# Shaping a nanobody against an HxlR-type protein

The target is an HTH hxlR-type domain-containing protein from Bordetella genomosp. 10, possibly a single domain of it.

Target sequence: MRKIQQNVSREPVALLCDSEEAKVVREFMAKVGDKWTIMVVVLLGRRPTHRARFSELQKLVTGISQRMLSTTLRALERDGFVLREVFPEVPPRVEYELTARGLSLLEPLHNLVAWIGDNWESIKKSRELFDQRPRGVGSDR

The site combines a helical surface with a neighboring loop, and the binder is a 113-residue nanobody.

Starting binder: QVQLVESGGGLVQPGRSLRLSCAASGYTIIFADMAWYRQAPGKQRELVASITWNGKTNYADSVKGRFTISRDNGKNTVYLQMNSLKPEDTAVYYCNVQDDDYWGQGTQVTVSS

Backbone model:
């Protein structure tokens, strides 16, 4: 007699469907999909103990303003992806560290960035071919 | 603190195989380019193999077809499979994080008859 084991799995597509859970997922993905958010999470993940001072992050994230980095870090802190720690020095030192939840983002982000890296030359070529197409070629052709 | 701990070295006869491991702690390798270097007595340290964060590999000519570098990001570990070992492969093998210049303490590989 064969044992039947029901394996309840979550379909990734179901998380993108139009439901209450799907609305939460879409709102979160819009926040995390911000270009600065991905860069900050990845760069923190590359730091020893996944931790950095604000000034270190600003140097690592090329082109980010102090305001944008602060806004990005605050959003990450609010959602539980980073911890902010203030050390009582003169002047005070502020550091940010990925939480366990923040660390768990590194694998999905790696897969996305790797896919982009593998495909971007092909995408660029498709864009070039599209941009070279004659516009307004007659429909009876 | 960042630590890279190599293991798997030893004394083997020519033609045999060894598998080296490099386990990282205090550093997450998933977005790092990793490498194996080796240094024989009296010689300069040389690159043996490298693997990019997205899995692209490169090998020294002297080891192509015999050595395979791989990574397991879930275990935070890099491997070097060394087949058809030759006496010329005798060296201390070092694991390296290329972007941030972190190094392990090395593991000795000795190939002799």
């Amino acid at each position: 007699m064969r044992k039947i084991q029901q394996n309840v799995s979550r379909e990734p597509v179901a998380l993108l469907c139009d439901s209450e859970e799907a609305k939460v997922v879409r709102e979160f993905m819009a926040k995390v999909g911000d270009k600065w958010t991905i860069m900050v999470v990845v760069l923190l993940g590359r730091r020893p103990t996944h931790r950095a001072r604000f000034s270190e992050l600003q140097k690592l994230v090329t082109g980010i303003s102090q305001r944008m980095l602060s806004t990005t870090l605050r959003a990450l802190e609010r959602d539980g992806f980073v911890l902010r720690e203030v050390f009582p020095e003169v002047p005070p030192r502020v550091e940010y560290e990925l939480t366990a939840r923040g660390l768990s983002l590194l694998e999905p982000l790696h897969n996305l960035v790797a896919w982009i890296g593998d495909n971007w030359e092909s995408i660029k070529k498709s864009r070039e071919l599209f941009d070279q197409r004659p516009r307004g070629v007659g429909s009876d052709r | 603190q960042v630590q890279l701990v190599e293991s798997g070295g030893g004394l083997v006869q020519p033609g045999r195989s060894l598998r080296l491991s490099c386990a990282a702690s205090g550093y997450t390798i998933i977005f790092a380019d990793m490498a194996w270097y080796r240094q024989a007595p009296g010689k300069q340290r040389e690159l043996v193999a490298s693997i990019t964060w997205n899995g692209k590999t490169n090998y020294a000519d002297s080891v192509k077809g015999r050595f395979t570098i791989s990574r397991d990001n879930g275990k935070n570990t890099v491997y070097l499979q060394m087949n058809s070992l030759k006496p010329e492969d005798t060296a201390v093998y070092y694991c390296n994080v290329q972007d941030d210049d972190y190094w392990g303490q090395g593991t000795q590989v000795t190939v002799s008859s």

Residues are numbered sequentially along each chain, not by an antibody scheme. All structures and binding outcomes here are predictions, with no experimental measurements behind them.

Initially, the binder's CDR1 loop lies against the target's Val42, Arg46 and Leu106 to His110, and hydrogen-bonds to Thr49 and His50. From CDR2, Trp53 meets target His110, Val113 and Ala114, while Asp99 in CDR3 forms a salt bridge with target Arg46. Each trial mutates the parent, meaning the best binder so far.

## Trial 1: Gly26Ile and Thr28Ser

Scoring Gly26Ile with Thr28Ser suggests poorer binding. In the parent's CDR1, Gly26 makes a backbone hydrogen bond with target Thr49, while Thr28 bonds to His50 and rests against it and Leu106. Branched isoleucine may restrict the loop, but the variant has no reliable pose to confirm this.

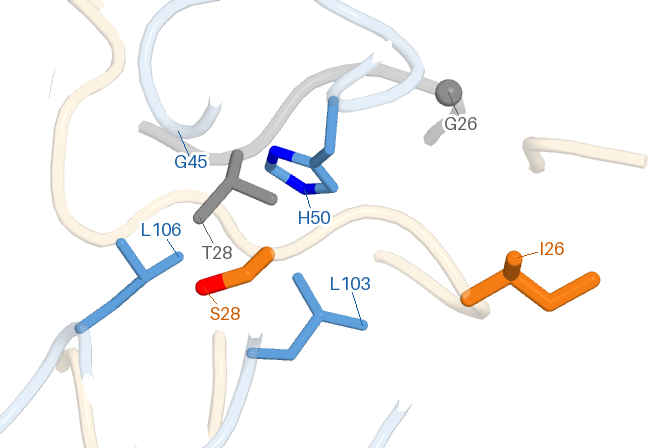
Gly26Ile and Thr28Ser near target Gly45, His50, Leu103 and Leu106, with old side chains gray, new ones orange and target residues blue. Only one of the repeated predictions is pictured each time, with dashes for its possible hydrogen bonds; some don't hold up in repeat predictions, and the text doesn't count them.

## Trial 2: Gly26Asn and Tyr102Lys

The binder bearing Gly26Asn and Tyr102Lys is predicted to engage the target less tightly than the parent does. Tyr102, in CDR3, only grazes target Pro48. Lysine there adds positive charge toward an arginine-bearing loop, a possible liability, though the variant's placement is uncertain.

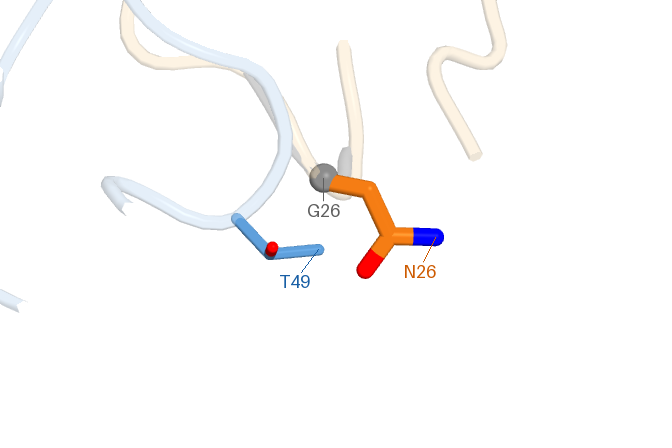
Gly26Asn near target Thr49, with the variant overlaid on the parent's pose.

## Trial 3: Gly26Ala and Tyr102Leu

Checked in silico, Gly26Ala with Tyr102Leu looks like a downgrade. Alanine adds just a methyl group, and leucine removes a ring from the interface's edge. No dependable pose emerges, and the old contacts do not explain the loss.

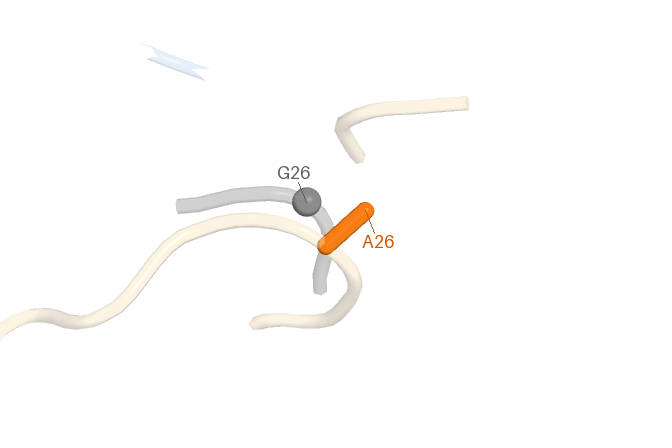
Gly26Ala, with no target residue near enough to draw.

## Trial 4: Tyr27Phe and Phe31Ile

Scoring Tyr27Phe with Phe31Ile suggests weaker binding. Binder Tyr27 leans on target Arg46, while Phe31 sits among Val42, Arg46, Leu106, Leu109 and His110. Isoleucine may fill this largely hydrophobic pocket less well than a flat ring, although the variant cannot be placed with confidence.

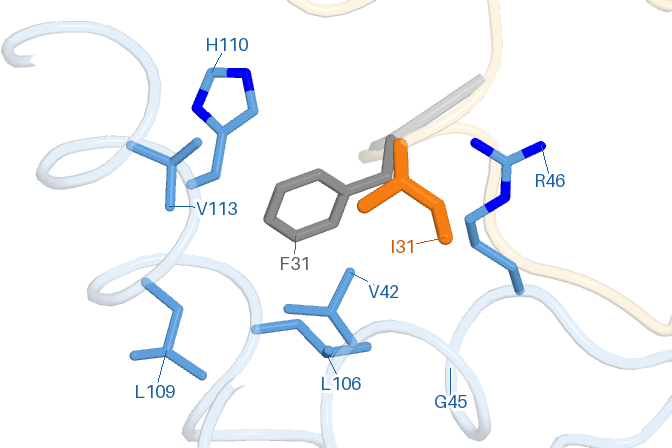
Phe31Ile overlaid on the parent's pose, among target Val42, Arg46, Leu106, Leu109 and His110.

## Trial 5: Thr28Trp and Ile30Val

With Thr28Trp and Ile30Val, the binder is expected to hold the target less tightly, and its pose is unresolved. Tryptophan replaces a small hydroxyl-bearing residue beside target His50, and valine shortens the side chain lying on Leu106, Glu107 and His110. Either crowding or lost coverage could be responsible.

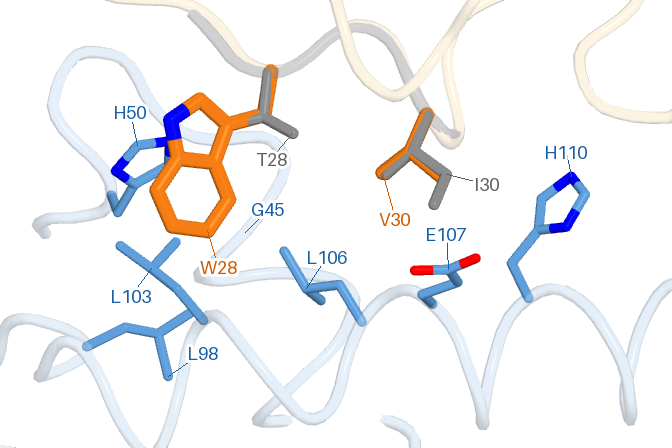
Thr28Trp and Ile30Val overlaid on the parent's pose, near target His50, Leu106, Glu107 and His110.

## Trial 6: Thr28Asn and Trp53Tyr

In silico, Thr28Asn with Trp53Tyr looks like a step down. Binder Trp53 covers target His110, Val113 and Ala114, and has a backbone hydrogen bond with His110. Tyrosine offers less surface, and asparagine makes position 28 more polar, but no trustworthy pose shows which matters.

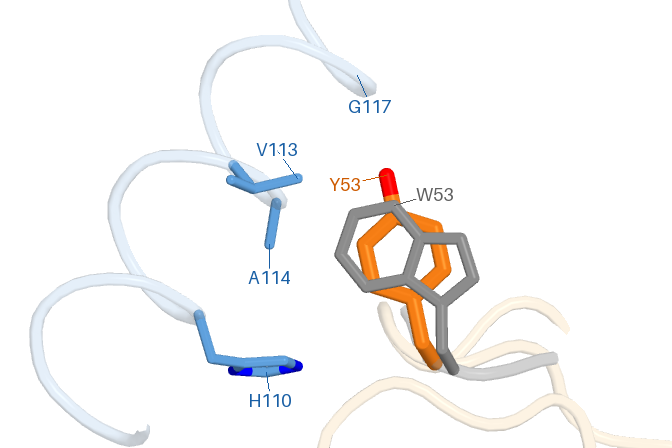
Trp53Tyr beside target His110, Val113, Ala114 and Gly117.

## Trial 7: Gly26Ala and Ile30Trp

Scoring Gly26Ala with Ile30Trp suggests better binding. Ala26 keeps the backbone bond to target Thr49, and Trp30 meets the same Leu106, Glu107 and His110 as isoleucine did. The broad indole plausibly covers this helix face more fully, though neither mutation is tested alone. Both are carried forward.

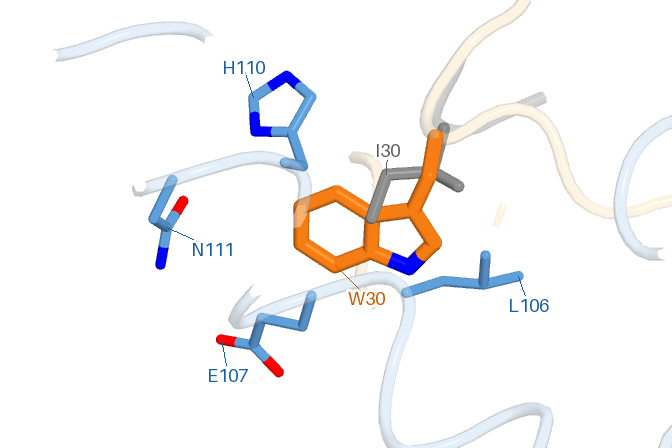
Ile30Trp against target Leu106, Glu107, His110 and Asn111.

## Trial 8: Thr28Ser and Asn54Arg

The binder bearing Thr28Ser and Asn54Arg is predicted to engage more tightly than the parent. In CDR2, Asn54 has no lasting contact, whereas Arg54 lies on target Gly117, hydrogen-bonds to its backbone and forms a salt bridge with Asp118. Its length and charge may explain the gain.

Ser28 trades threonine's contacts with target Gly45, His50 and Leu106 for a backbone bond to Gly45. Binder Phe31 and Tyr102 lose their packing on Arg46 and Pro48, respectively. This variant becomes the parent.

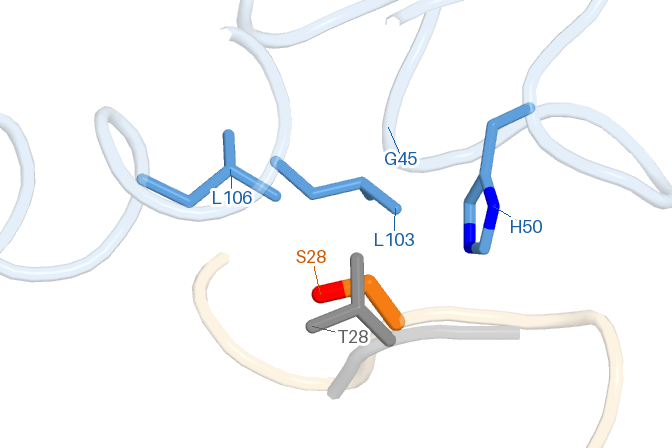
Thr28Ser near target Gly45, His50, Leu103 and Leu106.

## Trial 9: Phe31Tyr and Arg54Thr

Checked in silico, Phe31Tyr with Arg54Thr looks like a large downgrade, with no credible pose. Tyrosine would bring a hydroxyl into the pocket lined by target Val42, Leu106 and Leu109, where burying it may be costly. Threonine cannot supply the salt bridge to Asp118.

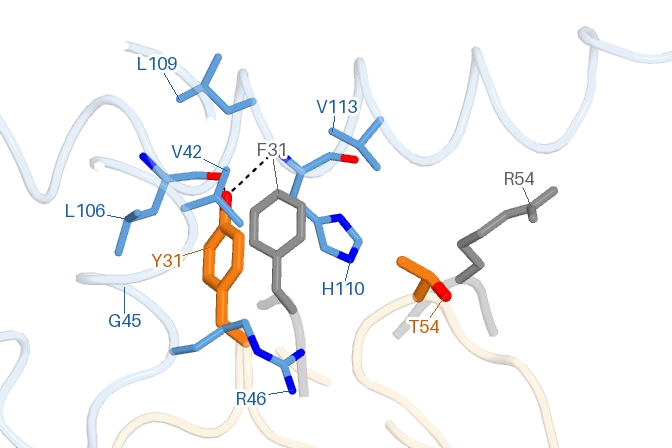
Phe31Tyr and Arg54Thr, with target Val42, Arg46, Leu106, Leu109 and His110.

## Trial 10: Tyr27Gly and Ala32Trp

Scoring Tyr27Gly with Ala32Trp suggests much better binding. Ala32 has no stable contact, but Trp32 lies against target Arg46, Pro48 and His50 and hydrogen-bonds to the backbone of Gly45 and Arg47. An indole suits such a loop because it offers both a broad face and a hydrogen-bond donor. Gly27 gives up tyrosine's contact with Arg46 and just brushes His50 and Leu103, perhaps making room.

Binder Phe31 regains its packing on target Arg46 and adds a backbone hydrogen bond, while Asp33 gains a salt bridge to the same arginine. These apparently outweigh the lost hydrogen bonds from Ala26 to Thr49, Ser28 to Gly45 and Arg54 to Gly117. Both mutations join the parent.

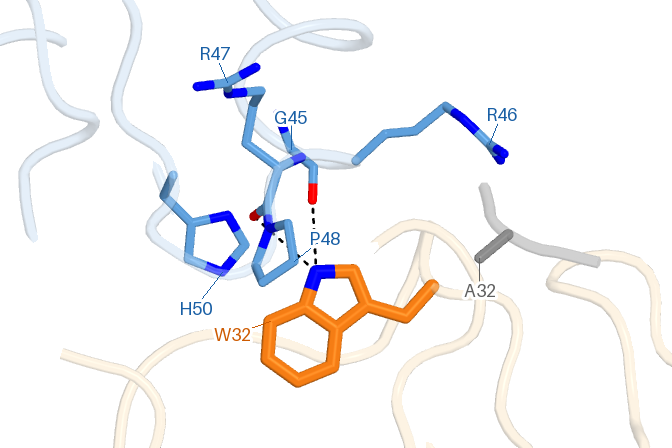
Ala32Trp beside target Gly45, Arg46, Arg47, Pro48 and His50.

## Trial 11: Phe31Leu and Asp100Thr

With Phe31Leu and Asp100Thr, the binder is predicted to engage far less tightly, and no pose is convincing. Asp100 in CDR3 has no persistent contact, so suspicion falls on position 31, where leucine preserves hydrophobicity but not the ring's shape.

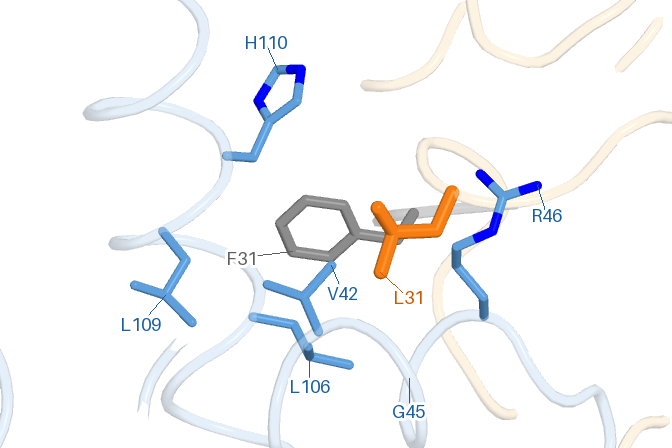
Phe31Leu among target Val42, Arg46, Leu106, Leu109 and His110.

## Trial 12: Trp32Tyr and Trp53His

In silico, Trp32Tyr with Trp53His looks like a major setback. One tryptophan grips the target's loop around Arg46, and the other covers His110, Val113 and Ala114. Smaller rings probably cover these surfaces less well, though the variant's position is undetermined.

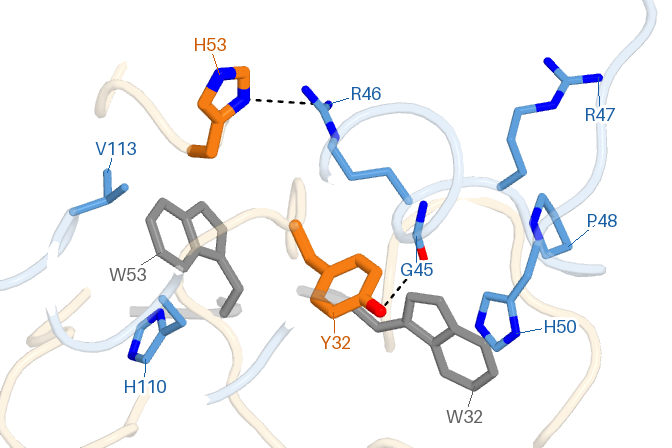
Trp32Tyr and Trp53His near target Arg46, Pro48, His50, His110 and Val113.

## Trial 13: Phe31Leu and Tyr102Phe

Scoring Phe31Leu with Tyr102Phe suggests much poorer binding, again without a reliable pose. Binder position 102, now resting on target Pro48, loses only a hydroxyl. Two large losses share Leu31, strengthening the inference that its pocket prefers phenylalanine.

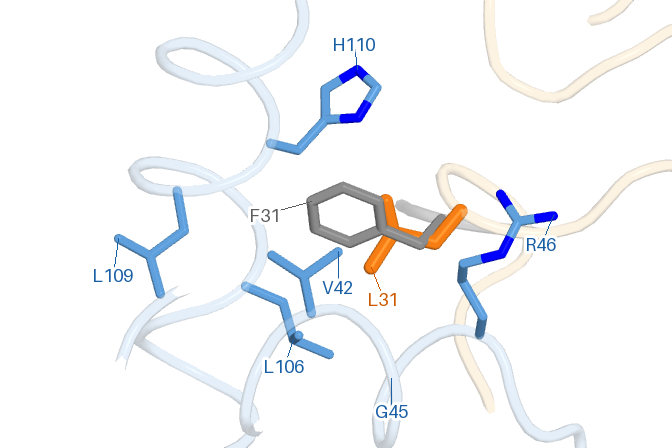
Phe31Leu in the pocket of target Val42, Arg46, Leu106, Leu109 and His110.

## Trial 14: Arg54Asn and Asp100Ile

The binder bearing Arg54Asn and Asp100Ile is expected to engage far less tightly. Asn54 only skims target His110, forfeiting the Gly117 contact and the Asp118 salt bridge. Ile100 gains contact with target Pro48 as binder Val97 loses it. The missing charge pair is the likelier cause.

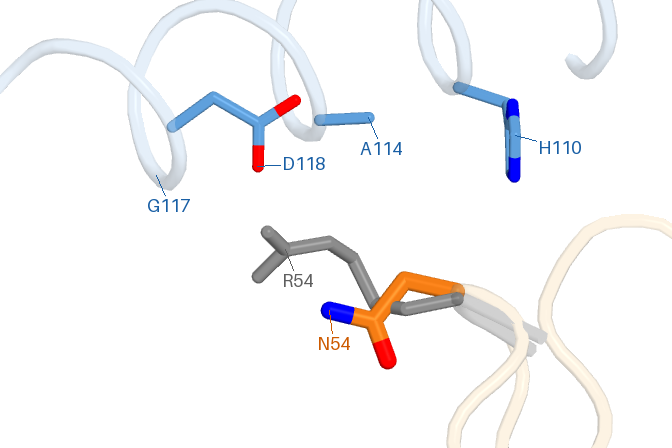
Arg54Asn near target His110, Ala114, Gly117 and Asp118.

## Trial 15: Gly27Asn and Asp99Val

Checked in silico, Gly27Asn with Asp99Val looks like a downgrade. Asn27 hydrogen-bonds to the backbone of target Pro48 and touches His50. Val99 lies on Arg47 and Pro48, where the parent's Asp99 no longer has a steady contact, and binder Asp100 gains a salt bridge with Arg47. These added contacts leave the loss unexplained.

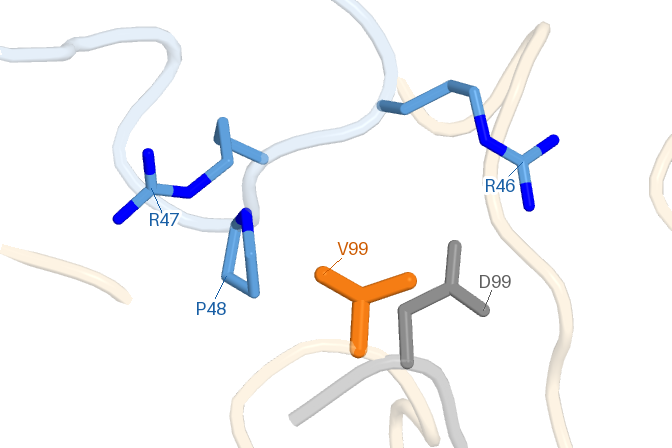
Asp99Val beside target Arg46, Arg47 and Pro48.

## Trial 16: Ser28Trp and Asp33Asn

Scoring Ser28Trp with Asp33Asn suggests much weaker binding. Trp28 retains serine's current backbone bond to target His50 and adds contact with Leu103. Neutral Asn33, however, loses the salt bridge and scarcely reaches Arg46, and binder Phe31 loses its backbone bond to that arginine. Loosening around Arg46 may explain the drop, although bulk at 28 could contribute.

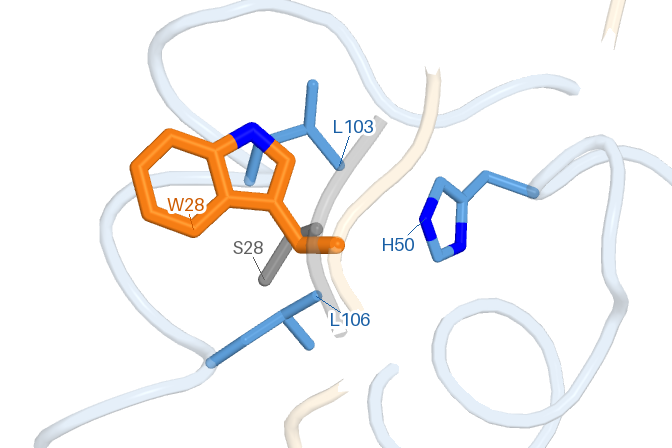
Ser28Trp near target His50, Leu103 and Leu106.

## Trial 17: Ser28Asp and Phe31Val

With Ser28Asp and Phe31Val, the binder is predicted to hold far less tightly and has no well-defined pose. Aspartate introduces charge beside target His50 and nearby leucines, while valine probably leaves much of the phenylalanine pocket empty.

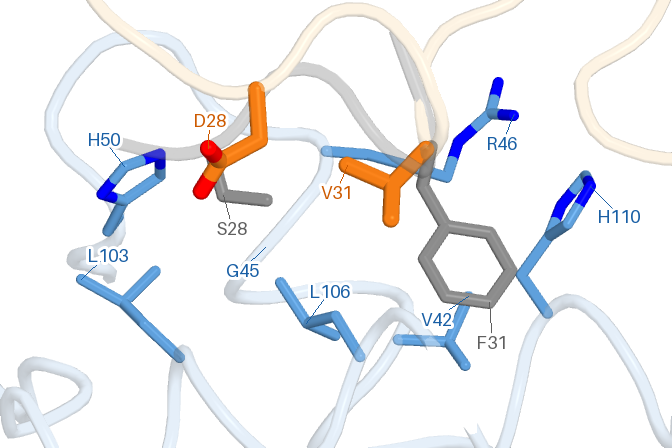
Ser28Asp and Phe31Val near target Val42, Arg46, His50, Leu106 and His110.

## The resulting design

The best design is that of trial 10, carrying Gly26Ala, Tyr27Gly, Thr28Ser, Ile30Trp, Ala32Trp and Asn54Arg. It is predicted to bind far better than the starting binder, with a confidently modelled interface.

Final binder: QVQLVESGGGLVQPGRSLRLSCAASAGSIWFWDMAWYRQAPGKQRELVASITWRGKTNYADSVKGRFTISRDNGKNTVYLQMNSLKPEDTAVYYCNVQDDDYWGQGTQVTVSS

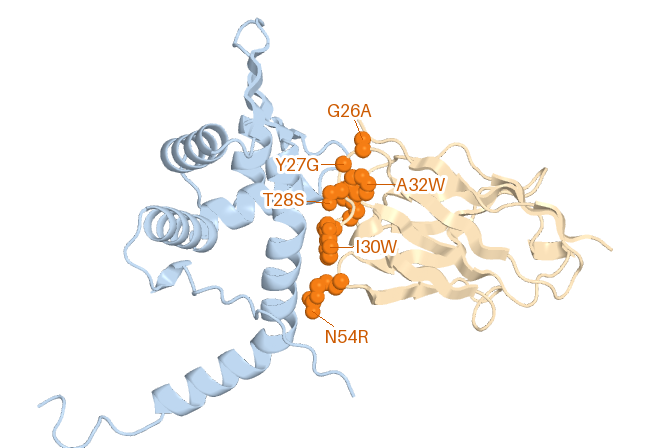
The final complex, with the target pale blue, the binder pale orange and side chains that differ from the start as orange spheres.

## What this target wants

The predictions favor an aromatic core in the binder. Phe31 fills the hydrophobic pocket at target Val42, Leu106 and Leu109, Trp30 and Trp53 cover the helix around His110, and Trp32 grips the loop from Gly45 to His50. Complementary charges flank this core, with binder Asp33 facing Arg46 and Arg54 facing Asp118. Small residues at binder positions 26 to 28 accompany the best result, while Val2, Val97 and Tyr102 rest on target Pro48.

The predictions disfavor aliphatic residues or tyrosine at 31, smaller rings at 32 and 53, and removal of either flanking charge. Added contacts at the edges do not by themselves improve predicted binding. Because every trial changes two residues, each positional preference remains an inference.